# Mutating a nanobody against a MurR/RpiR family transcriptional regulator

The target was a MurR/RpiR family transcriptional regulator from Faecalibacillus, possibly a single domain of it.

Target sequence: MNPIERISVYYDQFSTAERKTCNLIIEDPQTVIDNPIAEAAKIYDVSTSSLLRVAKRMEYKGYSEFRYALKDWIKEDKNTHNSSNIIHIIESYKSNLDKMYSYIDEKQIIDFISEFPNSRVFTIGMGNSSLPAQQLTYFLFSTGLWSSTIMDSVQLKYLENCLSKDDLLIFFSVSGSVGSYKEIIEYCKENNIRTAMVTMNDSEYLKKSVTYYFLLPMLSVYNPNNNKNFHRIDNRSIFNIFIEILVSFYTPQ

Starting nanobody (VHH), numbered sequentially along the chain: QVQLQESGGGLVQAGGSLRLSCAASGNTFFIEFMGWYRQAPGKEREFVAGINFDGLAMYADSVKGRFTISRDNAKNTVYLQMNSLKPEDTAVYYCAVSPFSPSGSAKFVDYWGQGTQVTVSS

Backbone model:
């Protein structure tokens, strides 16, 4: 992932201070590219620890790795920066649809969907990720399979107390590492309760922690105009395309 | 625990109508699924109709167009309007209630009613 894609993955998990720091970087990435952390911090009027935390939250080893990645991205993406929003968004989706061929494993999908007839199925997503969770429930319903959508922490906590090994929990999360999911995923692993993660974060922890791990491509994020506004592309449409592919393999019982 | 009170069964001639109701009481804080299953003598219990909290309803193919399920969330009560009844509809009808949807199988239903007999004479 390029550094702008990483910002998109982790942005909703940043604190208010970290989001402010990220917005300064997006508006003026050259300050990071040209300067060591102490001078960049002075220019942005933020602490050096804020810059370091932003880099580490994006899973860079530190500021230097982030700086290098940003420098490489600027060189490669210069022409896209001048495109209209319409062209940029459509071309980003076309590129990511092409990438989906290398992300989609038909055998893994068939193995996963074969679990559904004998499972109590839960679809789980918070905030904007509640939308693909609800979409999967709706598509499964049209095939004659009921499931329950969990989209708030109270319902998730209640579910945690009612889990059994007949349950199948399907998480939708762009970052995959939302704090509220770690506890329930580890509980399920310890108790042999099947889980699936549909995410855009390439994470070795998630690969080892869930029963089914579905990595999807991330759309680019950038500011396409001189107003210095951050424009984040919503990746949830890629989830809906995956859901349509997934359900196409379901044979009604 | 949830307690279920069913009513509305009985004897009716073919082509007639009945309306079943089932009221849930007790610990009803979180009820996503309410529905009806039926069991004829010597047969397995089968799904008839179900409705979620938001009013989305599903029907067995054998009853589509004839039966209508509805629920009153304020009363925690589910209703089954059964029209154009056939002798094949003769069974004990069971109210089914769960905090979560019982995906794919009756084994995931958490609470069952006592059953109410529906008999359709020819």
């Amino acid at each position: 992932m390029n550094p702008i894609e990483r910002i998109s993955v982790y942005y909703d998990q940043f604190s208010t201070a970290e989001r402010k720091t990220c917005n300064l970087i997006i508006e003026d990435p050259q300050t990071v590219i040209d300067n060591p952390i102490a001078e960049a911090a002075k220019i942005y009027d933020v602490s050096t620890s804020s810059l370091l935390r932003v880099a580490k939250r994006m899973e860079y080893k530190g500021y230097s790795e982030f700086r290098y990645a940003l420098k490489d991205w600027i060189k490669e993406d210069k022409n896209t920066h001048n495109s209209s929003n319409i062209i940029h968004i459509i071309e980003s989706y076309k590129s990511n649809l092409d990438k989906m061929y290398s992300y989609i494993d038909e055998k893994q999908i068939i193995d996963f969907i074969s679990e559904f007839p004998n499972s109590r199925v839960f679809t789980i997503g918070m905030g904007n990720s509640s939308l693909p969770a609800q979409q999967l429930t709706y598509f499964l319903f049209s095939t004659g399979l009921w499931s329950s959508t969990i989209m708030d922490s109270v319902q998730l906590k209640y579910l945690e107390n009612c889990l059994s090994k007949d349950d199948l929990l399907i998480f939708f999360s762009v970052s995959g590492s939302v704090g509220s999911y770690k506890e329930i995923i580890e509980y399920c692993k310890e108790n042999n309760i099947r889980t699936a993660m549909v995410t855009m974060n390439d994470s070795e922890y998630l690969k080892k922690s869930v029963t089914y791990y579905f990595l999807l491509p991330m759309l680019s994020v950038y500011n396409p105009n001189n107003n210095k506004n951050f424009h984040r592309i919503d990746n949830r449409s890629i989830f809906n395309i995956f859901i349509e592919i997934l359900v196409s393999f379901y044979t009604p019982q | 625990q949830v307690q279920l009170q069913e009513s509305g069964g009985g004897l009716v001639q073919a082509g007639g109508s009945l309306r079943l109701s089932c009221a849930a009481s007790g610990n009803t804080f979180f009820i996503e699924f309410m529905g009806w299953y039926r069991q004829a003598p010597g047969k397995e219990r089968e799904f008839v109709a179900g409705i979620n909290f938001d009013g989305l309803a599903m029907y067995a193919d054998s009853v589509k167009g004839r039966f209508t399920i509805s629920r009153d969330n304020a009363k925690n009560t589910v209703y089954l309007q059964m029209n154009s009844l056939k002798p094949e509809d003769t069974a004990v009808y069971y109210c089914a209630v769960s905090p979560f949807s019982p995906s794919g199988s009756a084994k995931f239903v958490d609470y069952w009613g006592q059953g109410t007999q529906v008999t359709v004479s020819s």

All structures were computer models, and binding effects were predicted from their interfaces, not measured.

## Round 1: Ser103 to Gln

Ser103 in the binder's CDR3 was mutated to Gln. Its contacts were unknown, since the starting design could not be placed reliably on the target.

The Gln103 variant was predicted to bind far more tightly and became the parent, the design on which further mutations were made. Gln103 lay against the target's Pro117, Ser119, Leu145 and Trp146, and hydrogen-bonded to the backbone of Ser119 and Trp146. Its longer side chain probably reached loop backbone that serine could not.

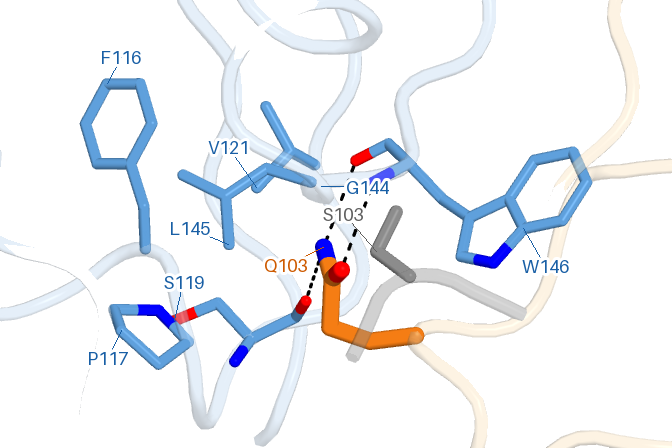
Ser103 to Gln near the target's Pro117, Ser119, Leu145 and Trp146, with the old side chain gray, the new one orange and target residues blue. Each close-up shows one of several predicted models, with close polar atoms joined by dashes; the text counts only contacts that most of the models share.

## Round 2: Ala57 to Pro, Gln103 to Lys

Ala57 in CDR2 had no consistent target contact, while Gln103 hydrogen-bonded to the backbone of the target's Ser119 and Trp146.

When both mutations were introduced, the predicted complex was far weaker, with no dependable binding position. Proline may have distorted CDR2, or lysine may have failed to replace the amide's hydrogen bonds. The Gln103 parent was kept.

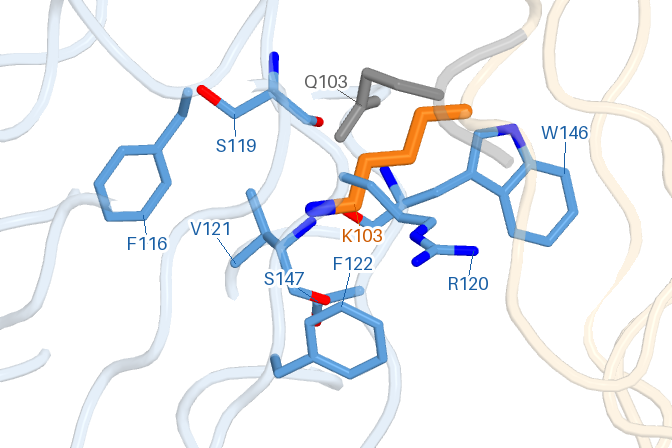
Gln103 to Lys, overlaid on the parent's pose, near the target's Ser119, Arg120 and Trp146.

## Round 3: Ser101 to Gly, Ala106 to Leu

In CDR3, Ser101 rested on the target's Trp146, and its backbone hydrogen-bonded to the target's Ser148. Ala106 had no regular partner.

The models suggested that this pair left affinity higher, and the variant became the parent. Gly101 only grazed the target's Arg120, Trp146 and Ser148, but Leu106 now met Trp146, as did the binder's Asn52 and Pro102. The binder's Glu32 gained contact with Ser148 and its Phe100 lost it, while its Phe30 and Pro99 left the target's Tyr158. The interface seemed to have resettled around the tryptophan, helped by glycine's flexibility, leucine's nonpolar surface, or both.

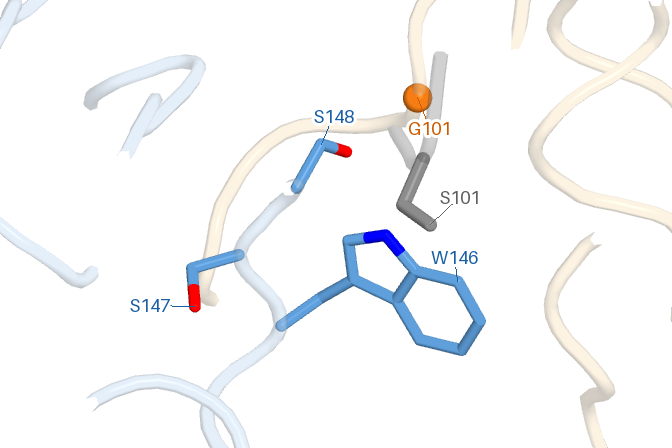
Ser101 to Gly beside the target's Trp146, Ser147 and Ser148.

## Round 4: Asp54 to Glu, Gln103 to Lys, Ser105 to Asn

Asp54 in CDR2 had no lasting contact. In this parent, Gln103 touched the target's Asn118 and Ser119 and hydrogen-bonded to the Asn118 backbone. Ser105 lay against the target's Pro117 and hydrogen-bonded to its backbone.

If these mutations were made, binding would probably be improved, according to the models, so all three were carried forward. Lys103 stayed against Asn118 and Ser119 and formed a salt bridge with the target's Asp166. Asn105 kept the Pro117 interactions and added a hydrogen bond to Asn118. Glu54 merely brushed the target's Met151, and the binder's Glu32 gained a hydrogen bond to the target's Ser148.

The new polar pairings plausibly explained the gain, though no mutation was isolated. Lysine was evidently acceptable at 103 here, so the loss in round 2 may have reflected Pro57 or the different parent.

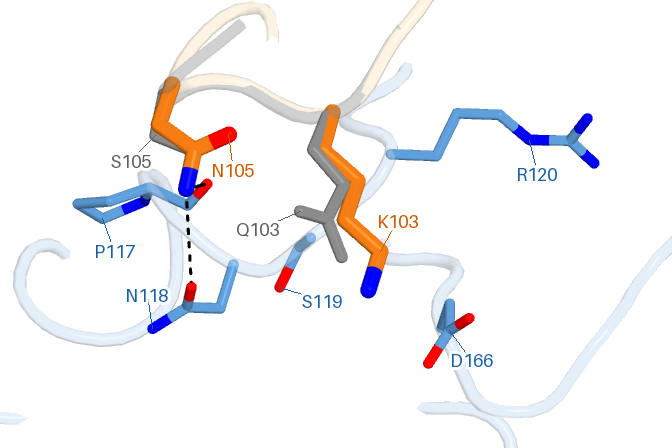
Gln103 to Lys and Ser105 to Asn with the target's Pro117, Asn118, Ser119 and Asp166.

## Round 5: Leu56 to Tyr, Phe100 to Gly, Leu106 to Ile

Leu56 in CDR2 sat against the target's helical Tyr138 and Phe141. In CDR3, Phe100 nestled among the target's Phe122, Tyr158, Leu159 and Cys162, and Leu106 touched its Trp146.

The variant was predicted to bind far less tightly than the parent and could not be positioned reliably. Stripping the ring from a hydrophobic patch was a likely cost, although the larger Tyr56 or β-branched Ile106 could also have fitted poorly. The round 4 design remained the parent.

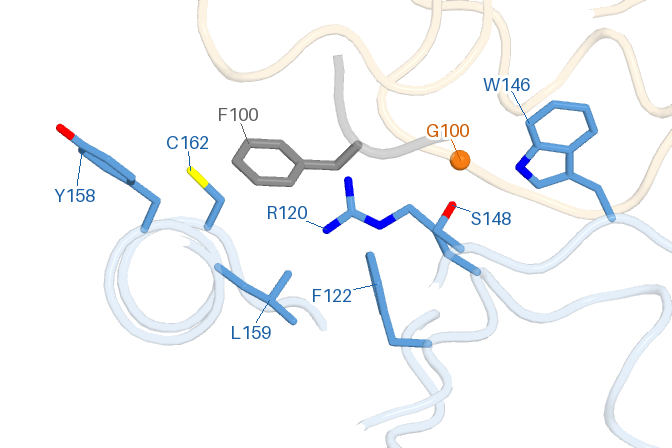
Phe100 to Gly, overlaid on the parent's pose, near the target's Phe122, Tyr158, Leu159 and Cys162.

## Round 6: Phe100 to Leu, Gly104 to Arg, Leu106 to Met

Phe100 occupied the patch around the target's Phe122, and Leu106 met its Trp146. Gly104 made backbone-to-backbone hydrogen bonds with the target's Ser119 and Trp146.

With these mutations, the computed complex was far weaker, and the parent stayed. No settled binding mode emerged. Such close backbone pairing probably left no room for arginine, though the two conservative hydrophobic swaps may have contributed.

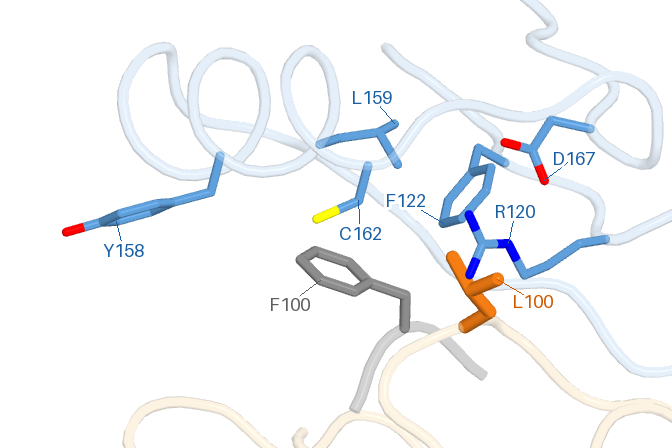
Phe100 to Leu, overlaid on the parent's pose, near the target's Phe122, Tyr158, Leu159 and Cys162.

## Round 7: Met58 to Tyr, Gly101 to Asn

Met58 in CDR2 lay across the target's Phe141, Gly144 and Trp146. Gly101 lightly touched the target's Arg120, Trp146 and Ser148.

It seemed from the predictions that the pair left affinity far lower, so neither mutation was kept. The binder's placement became uncertain. A rigid ring may not have fitted where flexible methionine did, and asparagine may have crowded the turn at 101.

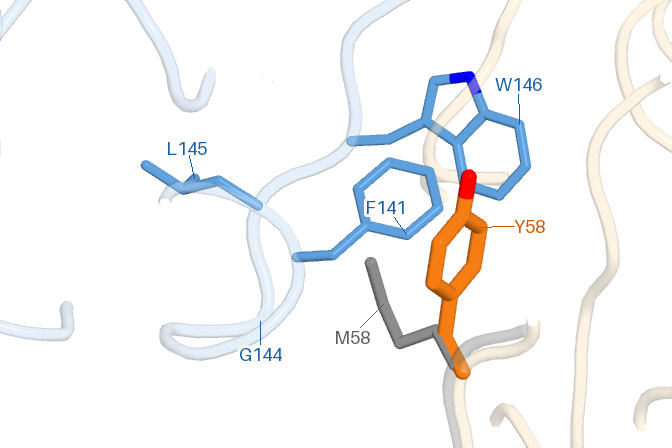
Met58 to Tyr, overlaid on the parent's pose, near the target's Phe141, Gly144 and Trp146.

## Round 8: Gly101 to Tyr, Leu106 to Phe

Both positions bordered the target's Trp146, Gly101 glancingly and Leu106 more fully.

Were these aromatics introduced, binding would be expected to suffer greatly, and the parent was retained. The models gave no trustworthy arrangement. Aromatic rings can stack on tryptophan, but this one was already surrounded by binder residues and perhaps had no space for more bulk.

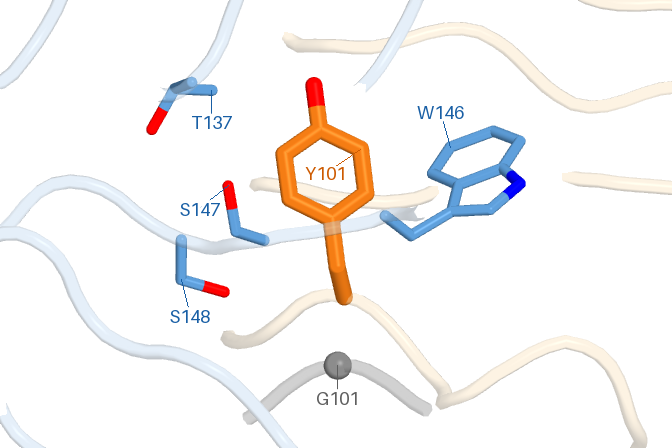
Gly101 to Tyr near the target's Thr137, Trp146 and Ser148.

## Round 9: Gly101 to Leu, Gly104 to Ser

Gly101 skimmed the target's Arg120, Trp146 and Ser148, while Gly104 paired with the backbone of the target's Ser119 and Trp146.

The modelled complex bound far less tightly than the parent's and lacked a well-defined orientation. Both mutations were dropped. Even serine may have been too large at 104, or CDR3 may have needed backbone angles that favor glycine, but Leu101 alone could also have been responsible.

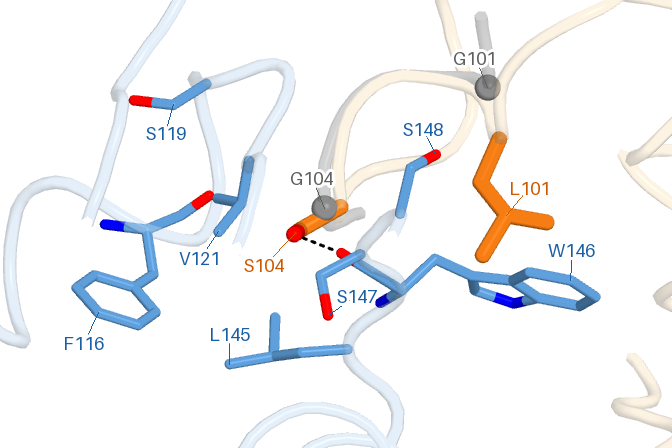
Gly104 to Ser and Gly101 to Leu near the target's Ser119, Trp146 and Ser148.

## Round 10: Phe33 to Lys

Phe33 in CDR1 rested against the target's Trp146.

When lysine was introduced, the predicted complex was far weaker, with no reliable docking, and the parent was unchanged. Here the loss belonged to a single mutation. Lysine can interact favorably with an indole ring, but it probably could not replace the broad nonpolar face of phenylalanine, and its charge would have been costly to bury.

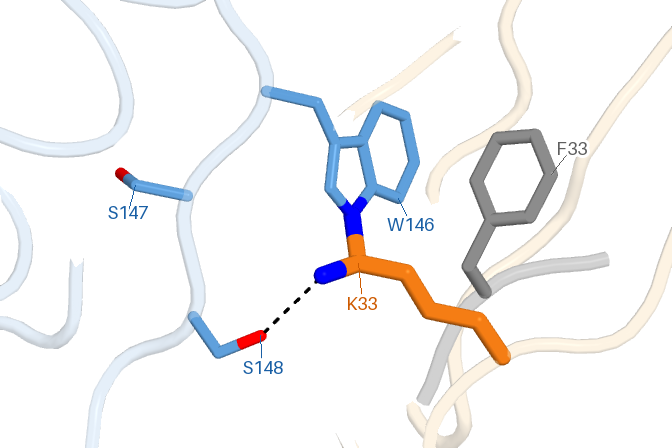
Phe33 to Lys beside the target's Trp146, Ser147 and Ser148.

## Round 11: Phe100 to Ile, Gly101 to Asn

Phe100 contacted the target's Phe122, Tyr158, Leu159 and Cys162, and neighboring Gly101 made only faint contacts around the target's Trp146.

The pair appeared to leave computed affinity far lower and was discarded. No convincing complex formed. Like leucine earlier, isoleucine was hydrophobic but lacked a flat ring, which the patch may have required. However, Asn101 had also been present in the round 7 loss, so the cause stayed ambiguous.

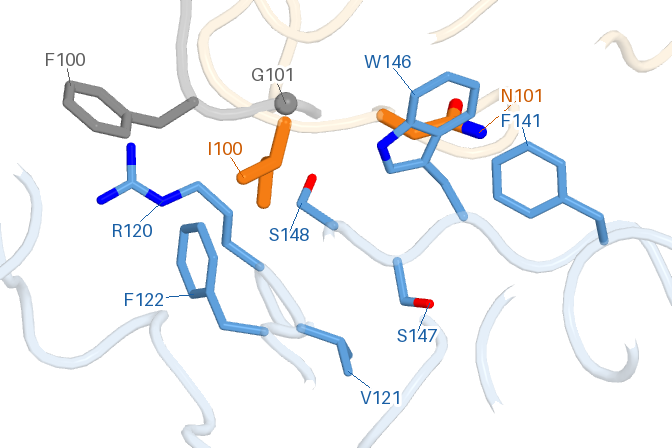
Phe100 to Ile and Gly101 to Asn, overlaid on the parent's pose, near the target's Arg120, Phe122 and Trp146.

## Round 12: Phe30 to Asp, Ala57 to Glu

Phe30 in CDR1 had no persistent target contact, and Ala57 in CDR2 just reached the target's Phe141.

If both acids were introduced, predicted binding would probably be compromised, though less severely than in round 11. The parent was kept. Asp30 found no steady partner, and Glu57 still only brushed Phe141. The binder's Phe29 gained contact with the target's Tyr158, while its Glu32 lost the hydrogen bond to the target's Ser148. A small CDR1 shift may have mattered, but contacts at the mutated positions did not explain the decline.

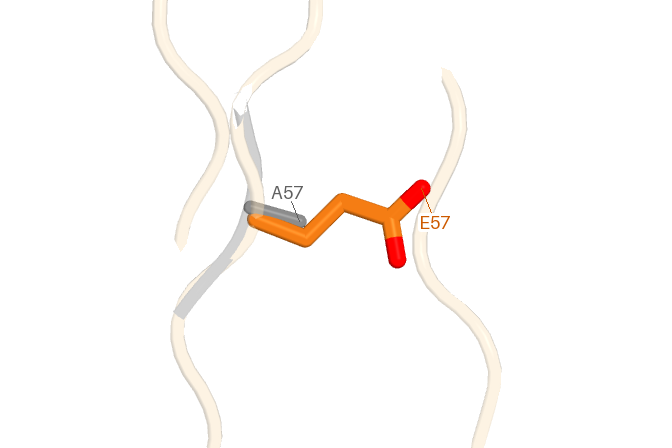
Ala57 to Glu, with no target residue close enough to be drawn.

## Round 13: Ile51 to Leu, Asn52 to Asp

In CDR2, Ile51 made marginal contact with the target's Trp146, and Asn52 lay against it.

The variant was predicted to bind far less tightly than the parent, could not be located with confidence, and was set aside. Aspartate preserved asparagine's shape but put a negative charge by the indole, which was likely unfavorable. Leu51 might also have disturbed the base of the loop.

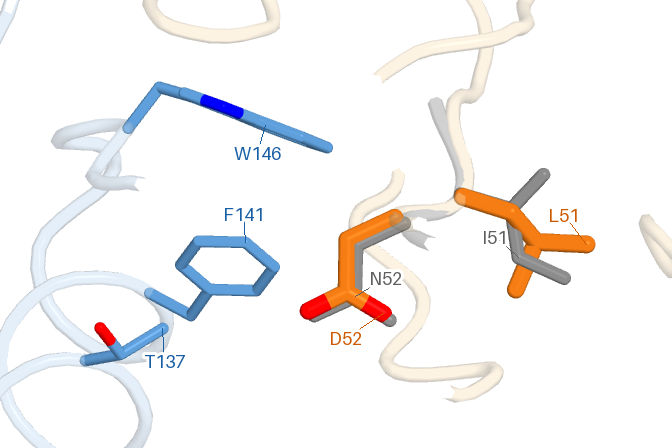
Asn52 to Asp and Ile51 to Leu, overlaid on the parent's pose, near the target's Thr137, Phe141 and Trp146.

## Round 14: Gly50 to Arg, Ile51 to Leu, Leu56 to Phe

Gly50 and Ile51 in CDR2 both grazed the target's Trp146, while Leu56 contacted its Tyr138 and Phe141.

With all three introduced, the modelled complex was far weaker and its geometry unresolved, so the parent stood. Arginine may have intruded on the tryptophan's space. Phe56, like Tyr56 before it, may have been too bulky against the helix, though neither was tested alone.

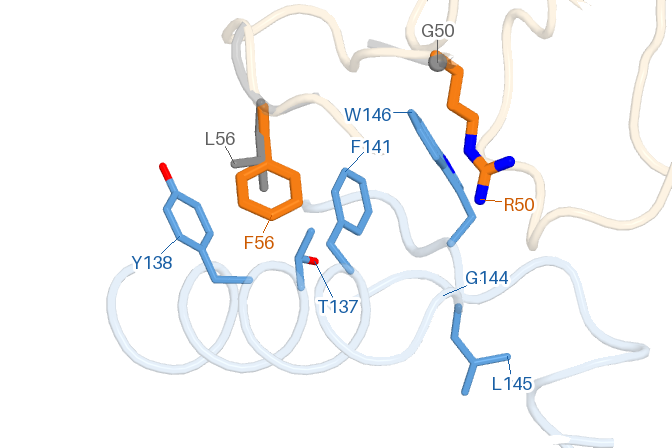
Leu56 to Phe and Gly50 to Arg, overlaid on the parent's pose, near the target's Tyr138, Phe141 and Trp146.

## Round 15: Gly50 to Ile

Gly50 had only a slight contact with the target's Trp146.

It seemed that isoleucine left predicted affinity far lower, with no credible placement, and it was not adopted. Since both a charged and a hydrophobic replacement had accompanied large losses, size was the likely problem. The absence of a side chain at 50 probably made room for the indole.

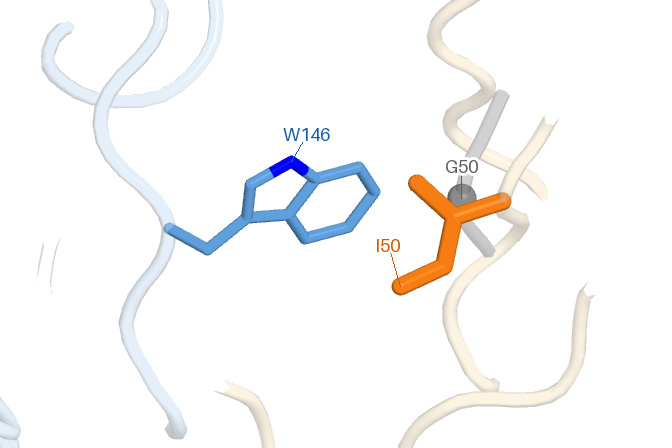
Gly50 to Ile next to the target's Trp146.

## Round 16: Lys103 to Phe

Lys103 lay along the target's Asn118 and Ser119 and formed a salt bridge with its Asp166.

If this mutation were made, binding would be expected to be badly compromised, and the parent was again retained. The models settled on no clear pose. Phenylalanine could offer neither lysine's charge nor glutamine's hydrogen bonds, suggesting that this site preferred a long polar side chain.

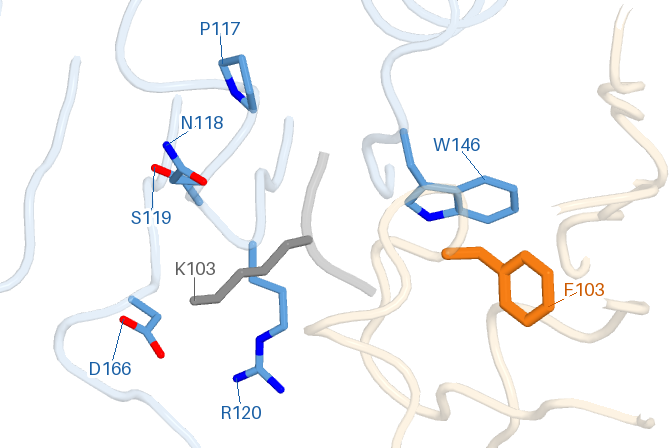
Lys103 to Phe, overlaid on the parent's pose, near the target's Asn118, Ser119 and Asp166.

## The final design and what the target wanted

The best design came from round 4. It carried Asp54 to Glu, Ser101 to Gly, Ser103 to Lys, Ser105 to Asn and Ala106 to Leu, and was predicted to bind far more tightly than the start, through a confidently modelled interface.

Final nanobody: QVQLQESGGGLVQAGGSLRLSCAASGNTFFIEFMGWYRQAPGKEREFVAGINFEGLAMYADSVKGRFTISRDNAKNTVYLQMNSLKPEDTAVYYCAVSPFGPKGNLKFVDYWGQGTQVTVSS

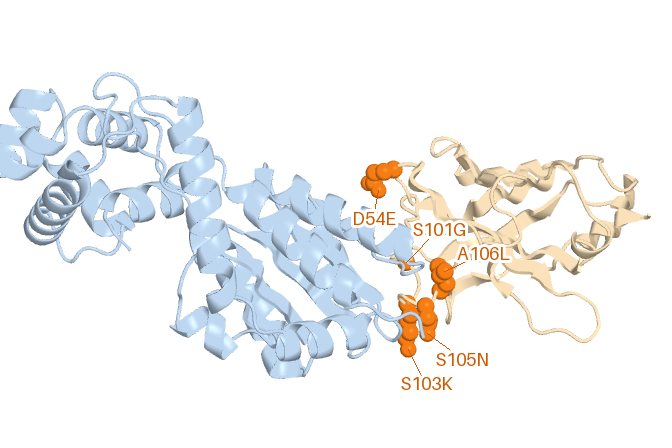
The final complex, with the target pale blue, the binder pale orange and side chains that differ from the start as orange spheres.

The predictions favored enclosing the target's Trp146 with uncharged, mostly nonpolar binder residues: Phe33, Asn52, Met58, Pro102 and Leu106, with Gly50 and Gly101 apparently leaving room. They also favored hydrophobic contacts on either side, with the binder's Leu56 against the target's Tyr138 and Phe141, and its aromatic Phe100 against Phe122, Tyr158, Leu159 and Cys162.

Along the target's loops, the models preferred polar pairing: a long polar residue at binder position 103, such as lysine reaching Asp166, Gly104 bonding to the Ser119 and Trp146 backbone, and Asn105 engaging Pro117 and Asn118. The binder's Glu32 added a hydrogen bond to the target's Ser148.

The clearest things to avoid, each from a single mutation, were lysine at binder position 33, bulk at 50 and phenylalanine at 103. The predictions also disfavored large residues at 101, replacing Gly104 or Phe100, aromatics at 56, 58 or 106, and an acid at 52, but that evidence came only from combined mutations.